The starting design is an antibody Fv modelled against an NlpC/P60 domain-containing protein from Burkholderiales.

Target: MSTAMREQIVAEAMSWLGTPYHHHGRVKGAGVDCAQILLAVYADALQIAPALDVGNYSTQWHLHRSEEVYLAWLAEAGAVQVEQPQPGDMAMWRFGRTFSHSGICVGEGEFVHAYVSLGVVRTRITEAPLEGREVQYWSILK

Starting design: VH: QVQLVQSGAEVKKPGASVKVSCKAFGYTFTVYFIHWVRQAPGQGLEWVGWILPYKGKTNYAQKFQGRVTMTRDTSISTAYMELSRLRSDDTAVYYCARLNFPYFALAIWGQGTMVTVSS VL: DIQMTQSPSSVSASVGDRVTIACRASESVGSNLNWYQQRPGKAPQLLIYAASNLASGVPSRFSGSGSGTDFTLTINSLQPEDFATYYCQQDMYGRATFGGGTKLEIK

Here is the predicted structure of the unmutated complex.
């Protein structure tokens, strides 16, 4: 079960490639930001939790503050920090003082993320703009 | 084992449409992208687009926007590419290919379908 | 869309030679570059993925290198079965593009 769900999450994430970056956007092909792509992918792929109001959580996940608000929202959504990511897991990078940039693991060392000026791209953790940044991994799949 | 099997050769007149099928075997059809790539005689490979069978999402090369439609039937694990308003320069072998995970490359190819457009 | 330029368009070489084929992207693709081999009358076959990784069953005489915009495929000790056309391909933004191909002819 979880292997099939991981493949579905990866496929959904990959389907967003080439979407332009747009603050607060969540429209495949038209615009999305780094938080909204996570919500869109997991909401579509997980389609199992009517108790989880993705709409309400998507609004809250756009909070850009100096506290670790983004990590707190991941924990509230039921994600747990993991040492090594598997395909379908999330990554959080430190940009400035907080972990404020996010992506979806699609392979070993490879992530799909929405990045300003690039839009939604597949990037290796060893390449710009991710290279050298502090990272945490989070999983919502058990 | 894992394979893609395409429909047979087609001969069409200019202005007609053609629909090529690609049947998948040996894997979970819905979660792997199917790319369509064509090759005119003596020419290079040209990307046409992809479909993700899971929800039928598509992405087409700009050159083919408005003339190509990609669909699928998940009940028979089959992807389709339809090209309309055919011209003689659409004469080509049309391949389907599956994007592989985790490498993200086109590792599994169909045998190709020759489409000939002539007056 | 990202344009992929291959050079040379053809090359003639002898068995045992070292052959190098270049591929240049119009903008950075990171390591998102694949190489395919196509023998006459056959569908393409994956040779190298992610710029430098050999696909399953590919002989070690093949190697790939590069990142960003400049990539190279190298064949060490050319064999008769290496007569084929070689294509590079990128898909960084989910829209694949292929190079124009390099035809390798055996002298």

Every structure and effect on binding here is computed, not measured. Binder residues carry H: or L: for the heavy or light chain, target residues have no prefix, and numbering runs sequentially along each chain.

The heavy chain lies along a target helix, with H:F33 against A11, M14 and S15, while H:F104 reaches from that helix to the strand residues V106, E110 and R122. The light chain meets R122 through L:D91 and L:N32. Each candidate is compared with the reference, the best design so far, beginning with this one.

Q: What does L:G30D/L:Y93F do to the strength of the complex?

A: It greatly weakens the predicted complex. In the reference, L:G30 grazes E127, and L:Y93 rests on V121 and forms a backbone hydrogen bond with G18. The candidate has no reliable pose. Phenylalanine could keep that backbone bond, so repulsion between aspartate and E127 is a plausible cause, though neither mutation is tested alone.

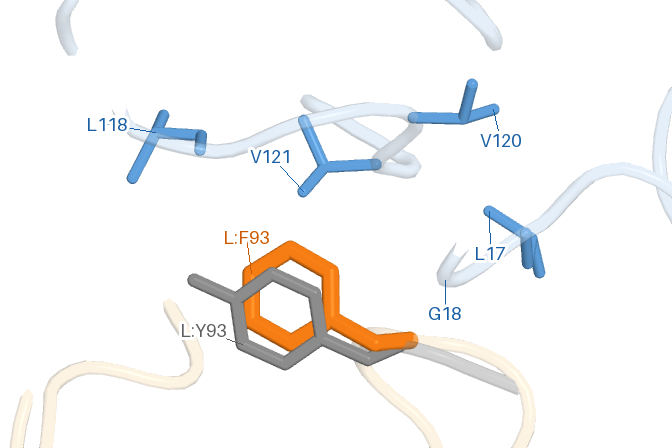
L:Y93F is laid onto the reference pose, with the old side chain gray, the new one orange and target residues, including G18 and V121, blue. Only one of the repeated predictions is pictured each time, with dashes for its possible hydrogen bonds; the text follows the consensus of the predictions, so the two can differ.

Q: Would you keep the H:W50L/L:M92Y candidate or drop it?

A: Drop it; predicted binding suffers. H:W50 in CDR-H2 lies against S15, and L:M92 in CDR-L3 against V121. Leucine may cover the helix less well than tryptophan, but the candidate's placement is too uncertain to show which change matters.

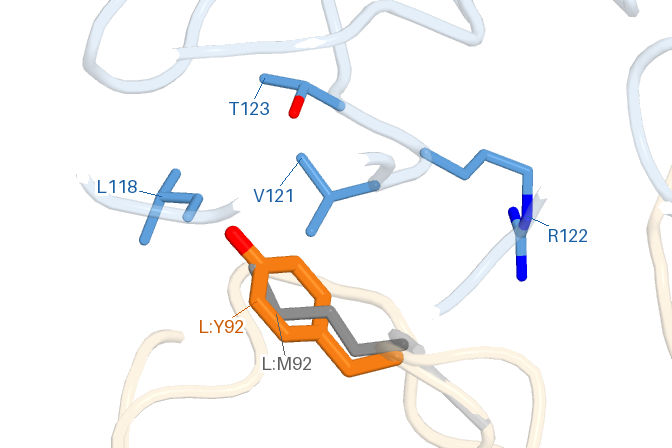
L:M92Y is shown with L118, V121, R122 and T123.

Q: Does L:N32A improve binding, or is it a liability?

A: It is predicted to be a serious liability. This CDR-L1 asparagine hydrogen-bonds to both the backbone and the side chain of R122. Alanine's methyl group can do neither, which may explain why no dependable pose emerges.

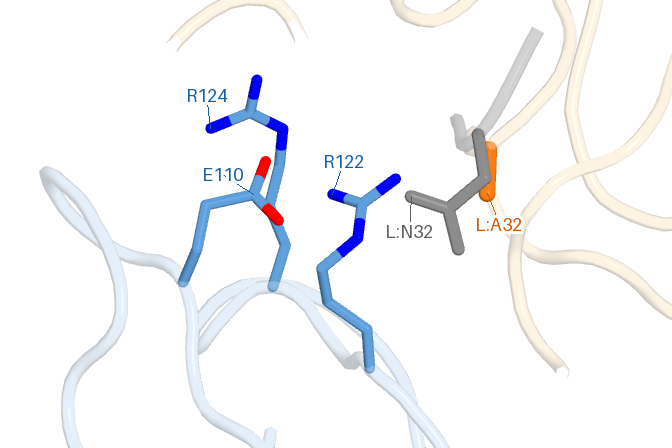
L:N32A is shown with E110, R122 and R124.

Q: What's the binding verdict on L:N32A/L:M92Y?

A: Unfavorable: weaker predicted binding. The amide that holds R122 is gone again, and tyrosine replaces the methionine on V121. The setback is smaller than with L:N32A alone, so tyrosine may compensate in part, but there is no trustworthy pose to show how.

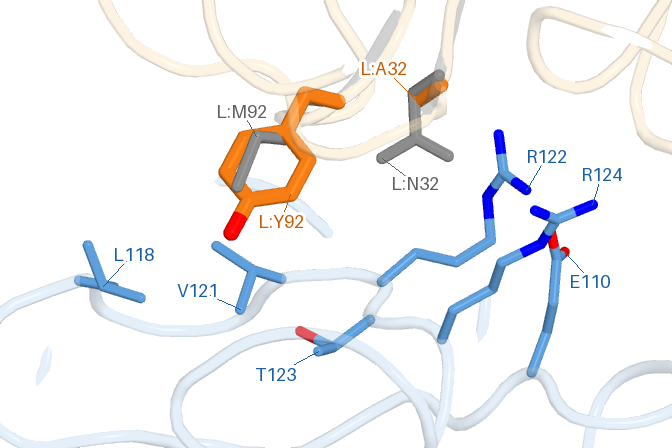
L:N32A/L:M92Y appears with E110, V121, R122 and R124.

Q: If L:D91N/L:G94L were the only difference from the reference, would binding remain the same?

A: No, it is expected to decrease sharply. Asparagine removes the charge behind the salt bridge from L:D91 to R122, and leucine adds bulk where L:G94 just brushes the loop residue L17. Either could explain why the candidate cannot be placed reliably.

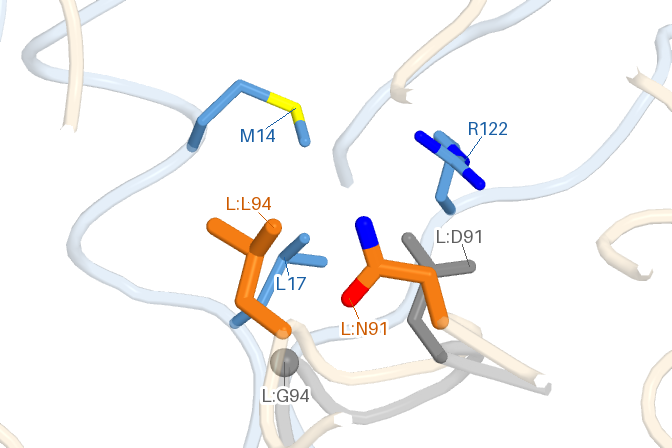
L:D91N/L:G94L appears with M14, L17 and R122.

Q: What does L:G94T do to the strength of the complex?

A: It weakens the modelled complex severely. Replacing the glycine beside L17 is enough by itself to leave the pose uncertain. There may be no room for a branched side chain, or CDR-L3 may need a backbone shape that glycine adopts more easily.

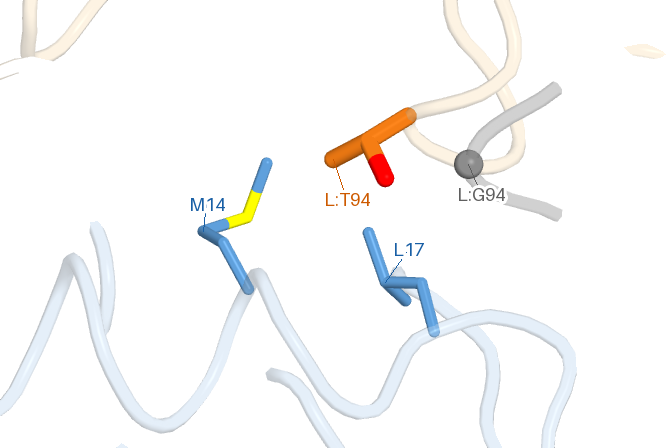
L:G94T is shown with M14 and L17.

Q: Would you keep the L:N53R/L:M92R candidate or drop it?

A: Keep it; predicted binding improves, and this becomes the reference. L:N53 in CDR-L2 has no lasting partner, whereas L:R53 forms a salt bridge with E108, despite lying near the positive R124. L:R92 trades methionine's contact with V121 for a salt bridge to E127 and a hydrogen bond to the R122 backbone. Meanwhile, L:N32 switches from R122 to E110, and H:F101 picks up E7. Pairing with acidic residues probably helps, though the credit cannot be divided between the arginines.

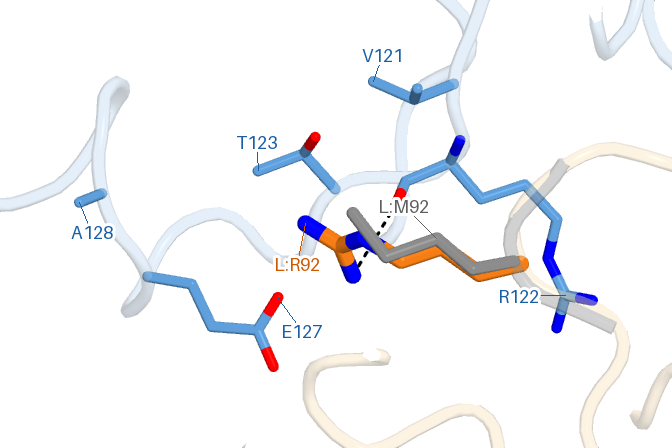
L:M92R is shown with V121, R122 and E127.

Q: Does L:G30D/L:G94F improve binding, or is it a liability?

A: It is a major liability in the prediction. Both glycines make only glancing contact, L:G30 with E127 and L:G94 with L17, and the candidate has no settled pose. An acid near glutamate and a large ring in a possibly tight space are both suspects.

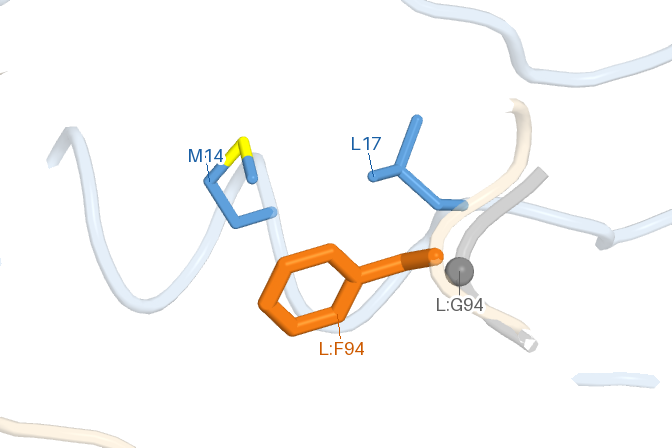
L:G94F is overlaid on the reference pose with M14 and L17.

Q: What's the binding verdict on L:G94R?

A: Unfavorable: much weaker computed binding, with no dependable placement. Long, charged arginine fares as poorly beside L17 as small, neutral threonine, which suggests that the position needs glycine's size or flexibility.

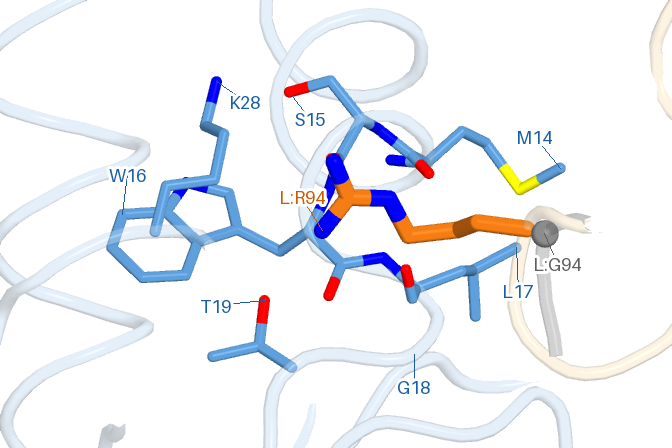
L:G94R is overlaid on the reference pose with M14 through T19 and K28.

Q: If H:K57Y/H:F101Y were the only difference from the reference, would binding remain the same?

A: No, it is predicted to increase greatly, and both mutations join the reference. H:K57 by now only skims K28, whereas H:Y57 lies against E12 and S15 and hydrogen-bonds to E12. In CDR-H3, H:Y101 keeps phenylalanine's contact with V10 and exchanges E7 for P87. A fuller grip on the helix may explain the gain, although neither tyrosine is tested separately. The gain comes despite the loss of the salt bridge from L:R53 to E108.

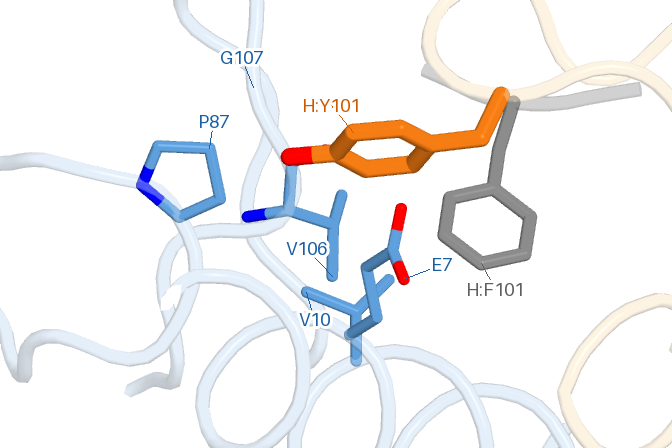
H:F101Y is shown with E7, V10 and P87.

Q: What does H:P102R do to the strength of the complex?

A: It strengthens the predicted complex and is carried forward. Proline rests against E108, but arginine finds no consistent partner, so its own contacts do not explain the result. Nearby, H:Y32 gains packing against E7, H:Y101 against A11, and H:F104 against G107 while leaving V10. Removing the rigid proline may let CDR-H3 settle differently.

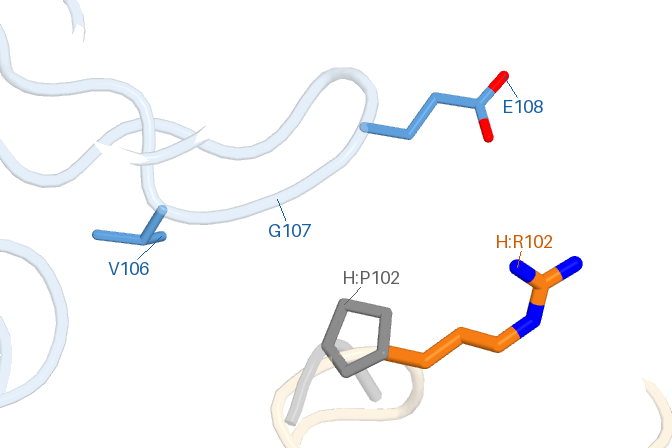
H:P102R appears with V106, G107 and E108.

Q: Would you keep the H:L52R/L:N32G candidate or drop it?

A: Drop it; modelled binding suffers badly. H:R52 keeps leucine's contact with A11 and adds hydrogen bonds to Q8 and a salt bridge with E12, while L:S31 gains a bond to R124. However, glycine gives up the hydrogen bond to the R122 backbone that L:N32 makes in the current reference. H:V31 and H:Y32 also lose packing on the helix, and H:Y54 loses its bond to E12. The new contacts apparently do not repay these losses.

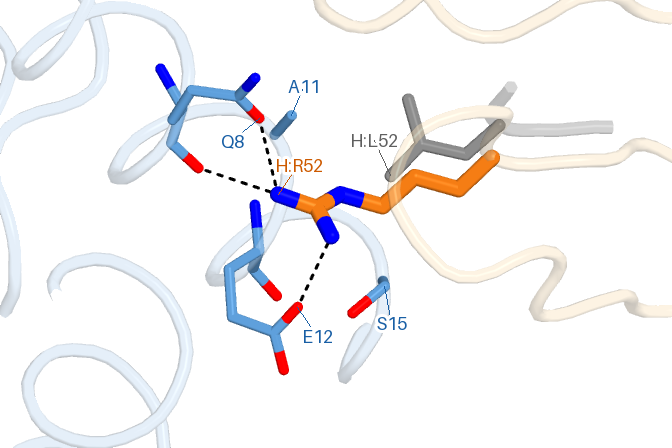
H:L52R is shown with Q8, A11, E12 and S15.

Q: Does H:L99K/L:D91N improve binding, or is it a liability?

A: It is a large predicted liability, and the pose is unresolved. H:L99 lightly touches M14, so lysine may put a charge in hydrophobic surroundings. Asparagine again removes the charge that pairs with R122, and either change could be responsible.

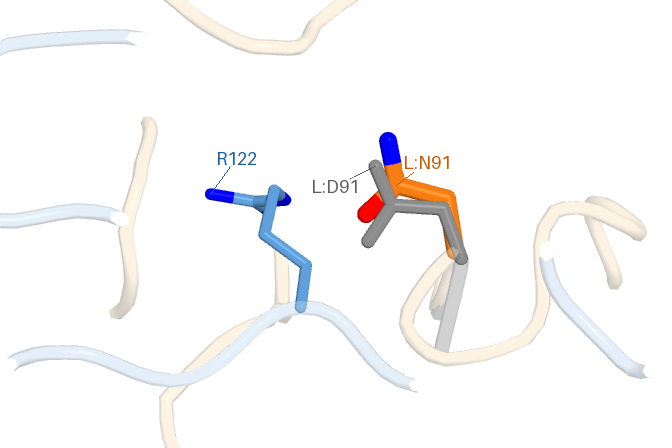
L:D91N is shown with R122.

Q: What's the binding verdict on L:D91S?

A: Unfavorable: far weaker predicted binding. Serine still hydrogen-bonds to R122, and L:S31 gains a bond to R124, but the salt bridge is gone. This isolated mutation suggests that a neutral hydrogen bond cannot stand in for aspartate's charge.

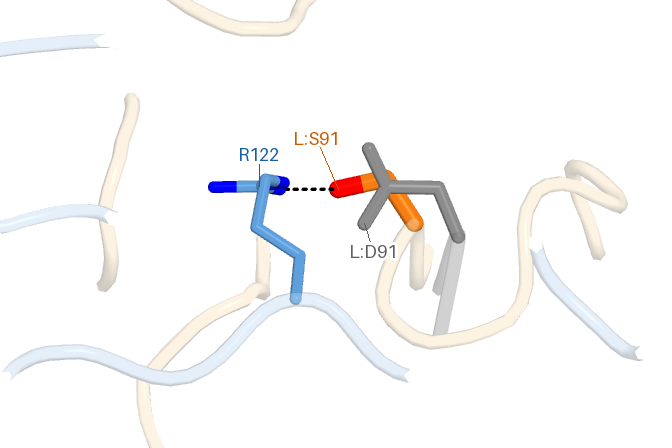
L:D91S is shown with R122.

Q: If H:F104W/L:R53V were the only difference from the reference, would binding remain the same?

A: No, it is expected to decrease. Tryptophan retains the contacts with M14, V106, E110 and R122 but exchanges G107 for V10, and H:Y32 loses its packing against E7. Valine removes the positive charge near R124 without making a lasting contact. The larger ring may disturb the fit, or the arginine may offer longer-range attraction; the contacts do not settle it.

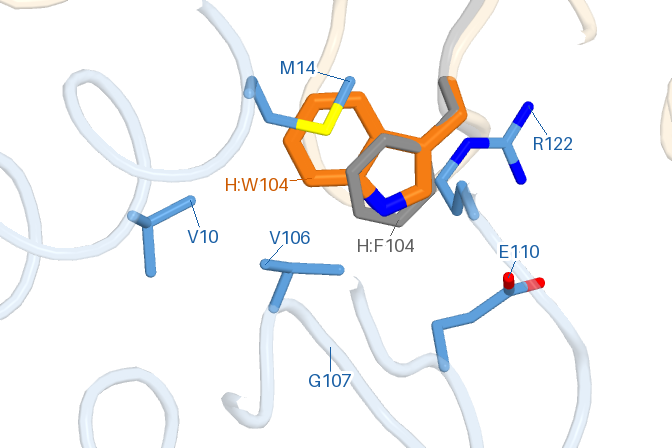
H:F104W appears with V10, M14, V106, G107, E110 and R122.

The best design overall carries H:K57Y/H:F101Y/H:P102R/L:N53R/L:M92R. It is predicted to bind far better than the start, with a confidently modelled interface.

Final design: VH: QVQLVQSGAEVKKPGASVKVSCKAFGYTFTVYFIHWVRQAPGQGLEWVGWILPYKGYTNYAQKFQGRVTMTRDTSISTAYMELSRLRSDDTAVYYCARLNYRYFALAIWGQGTMVTVSS VL: DIQMTQSPSSVSASVGDRVTIACRASESVGSNLNWYQQRPGKAPQLLIYAASRLASGVPSRFSGSGSGTDFTLTINSLQPEDFATYYCQQDRYGRATFGGGTKLEIK

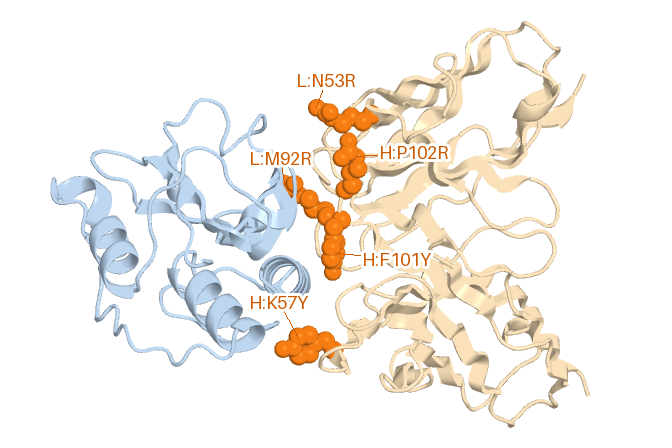
The whole final complex shows the target in pale blue and the binder in pale orange, with side chains that differ from the start as orange spheres.

The predictions favor a binder that covers the target helix from E7 to S15 with aromatic side chains: H:Y32, H:F33, H:W50 and the jointly introduced H:Y57 and H:Y101, with H:Y54 and H:Y57 hydrogen-bonding to E12. H:F104 spans helix and strands, and arginine is preferred to proline at H:102, perhaps for the loop's shape.

On the light chain, they favor an acid at L:91 and asparagine at L:32 to hold R122, with glycine at L:94. Arginines at L:53 and L:92 help as a pair, although neither salt bridge persists in the final model, where L:R92 rests on V121.

The changes to avoid, by these predictions, are neutralizing L:D91, trimming L:N32 and adding a side chain at L:G94. Aspartate at L:30, leucine at H:50, arginine at H:52, lysine at H:99 and tryptophan at H:104 also warrant caution, though each is seen only alongside another mutation.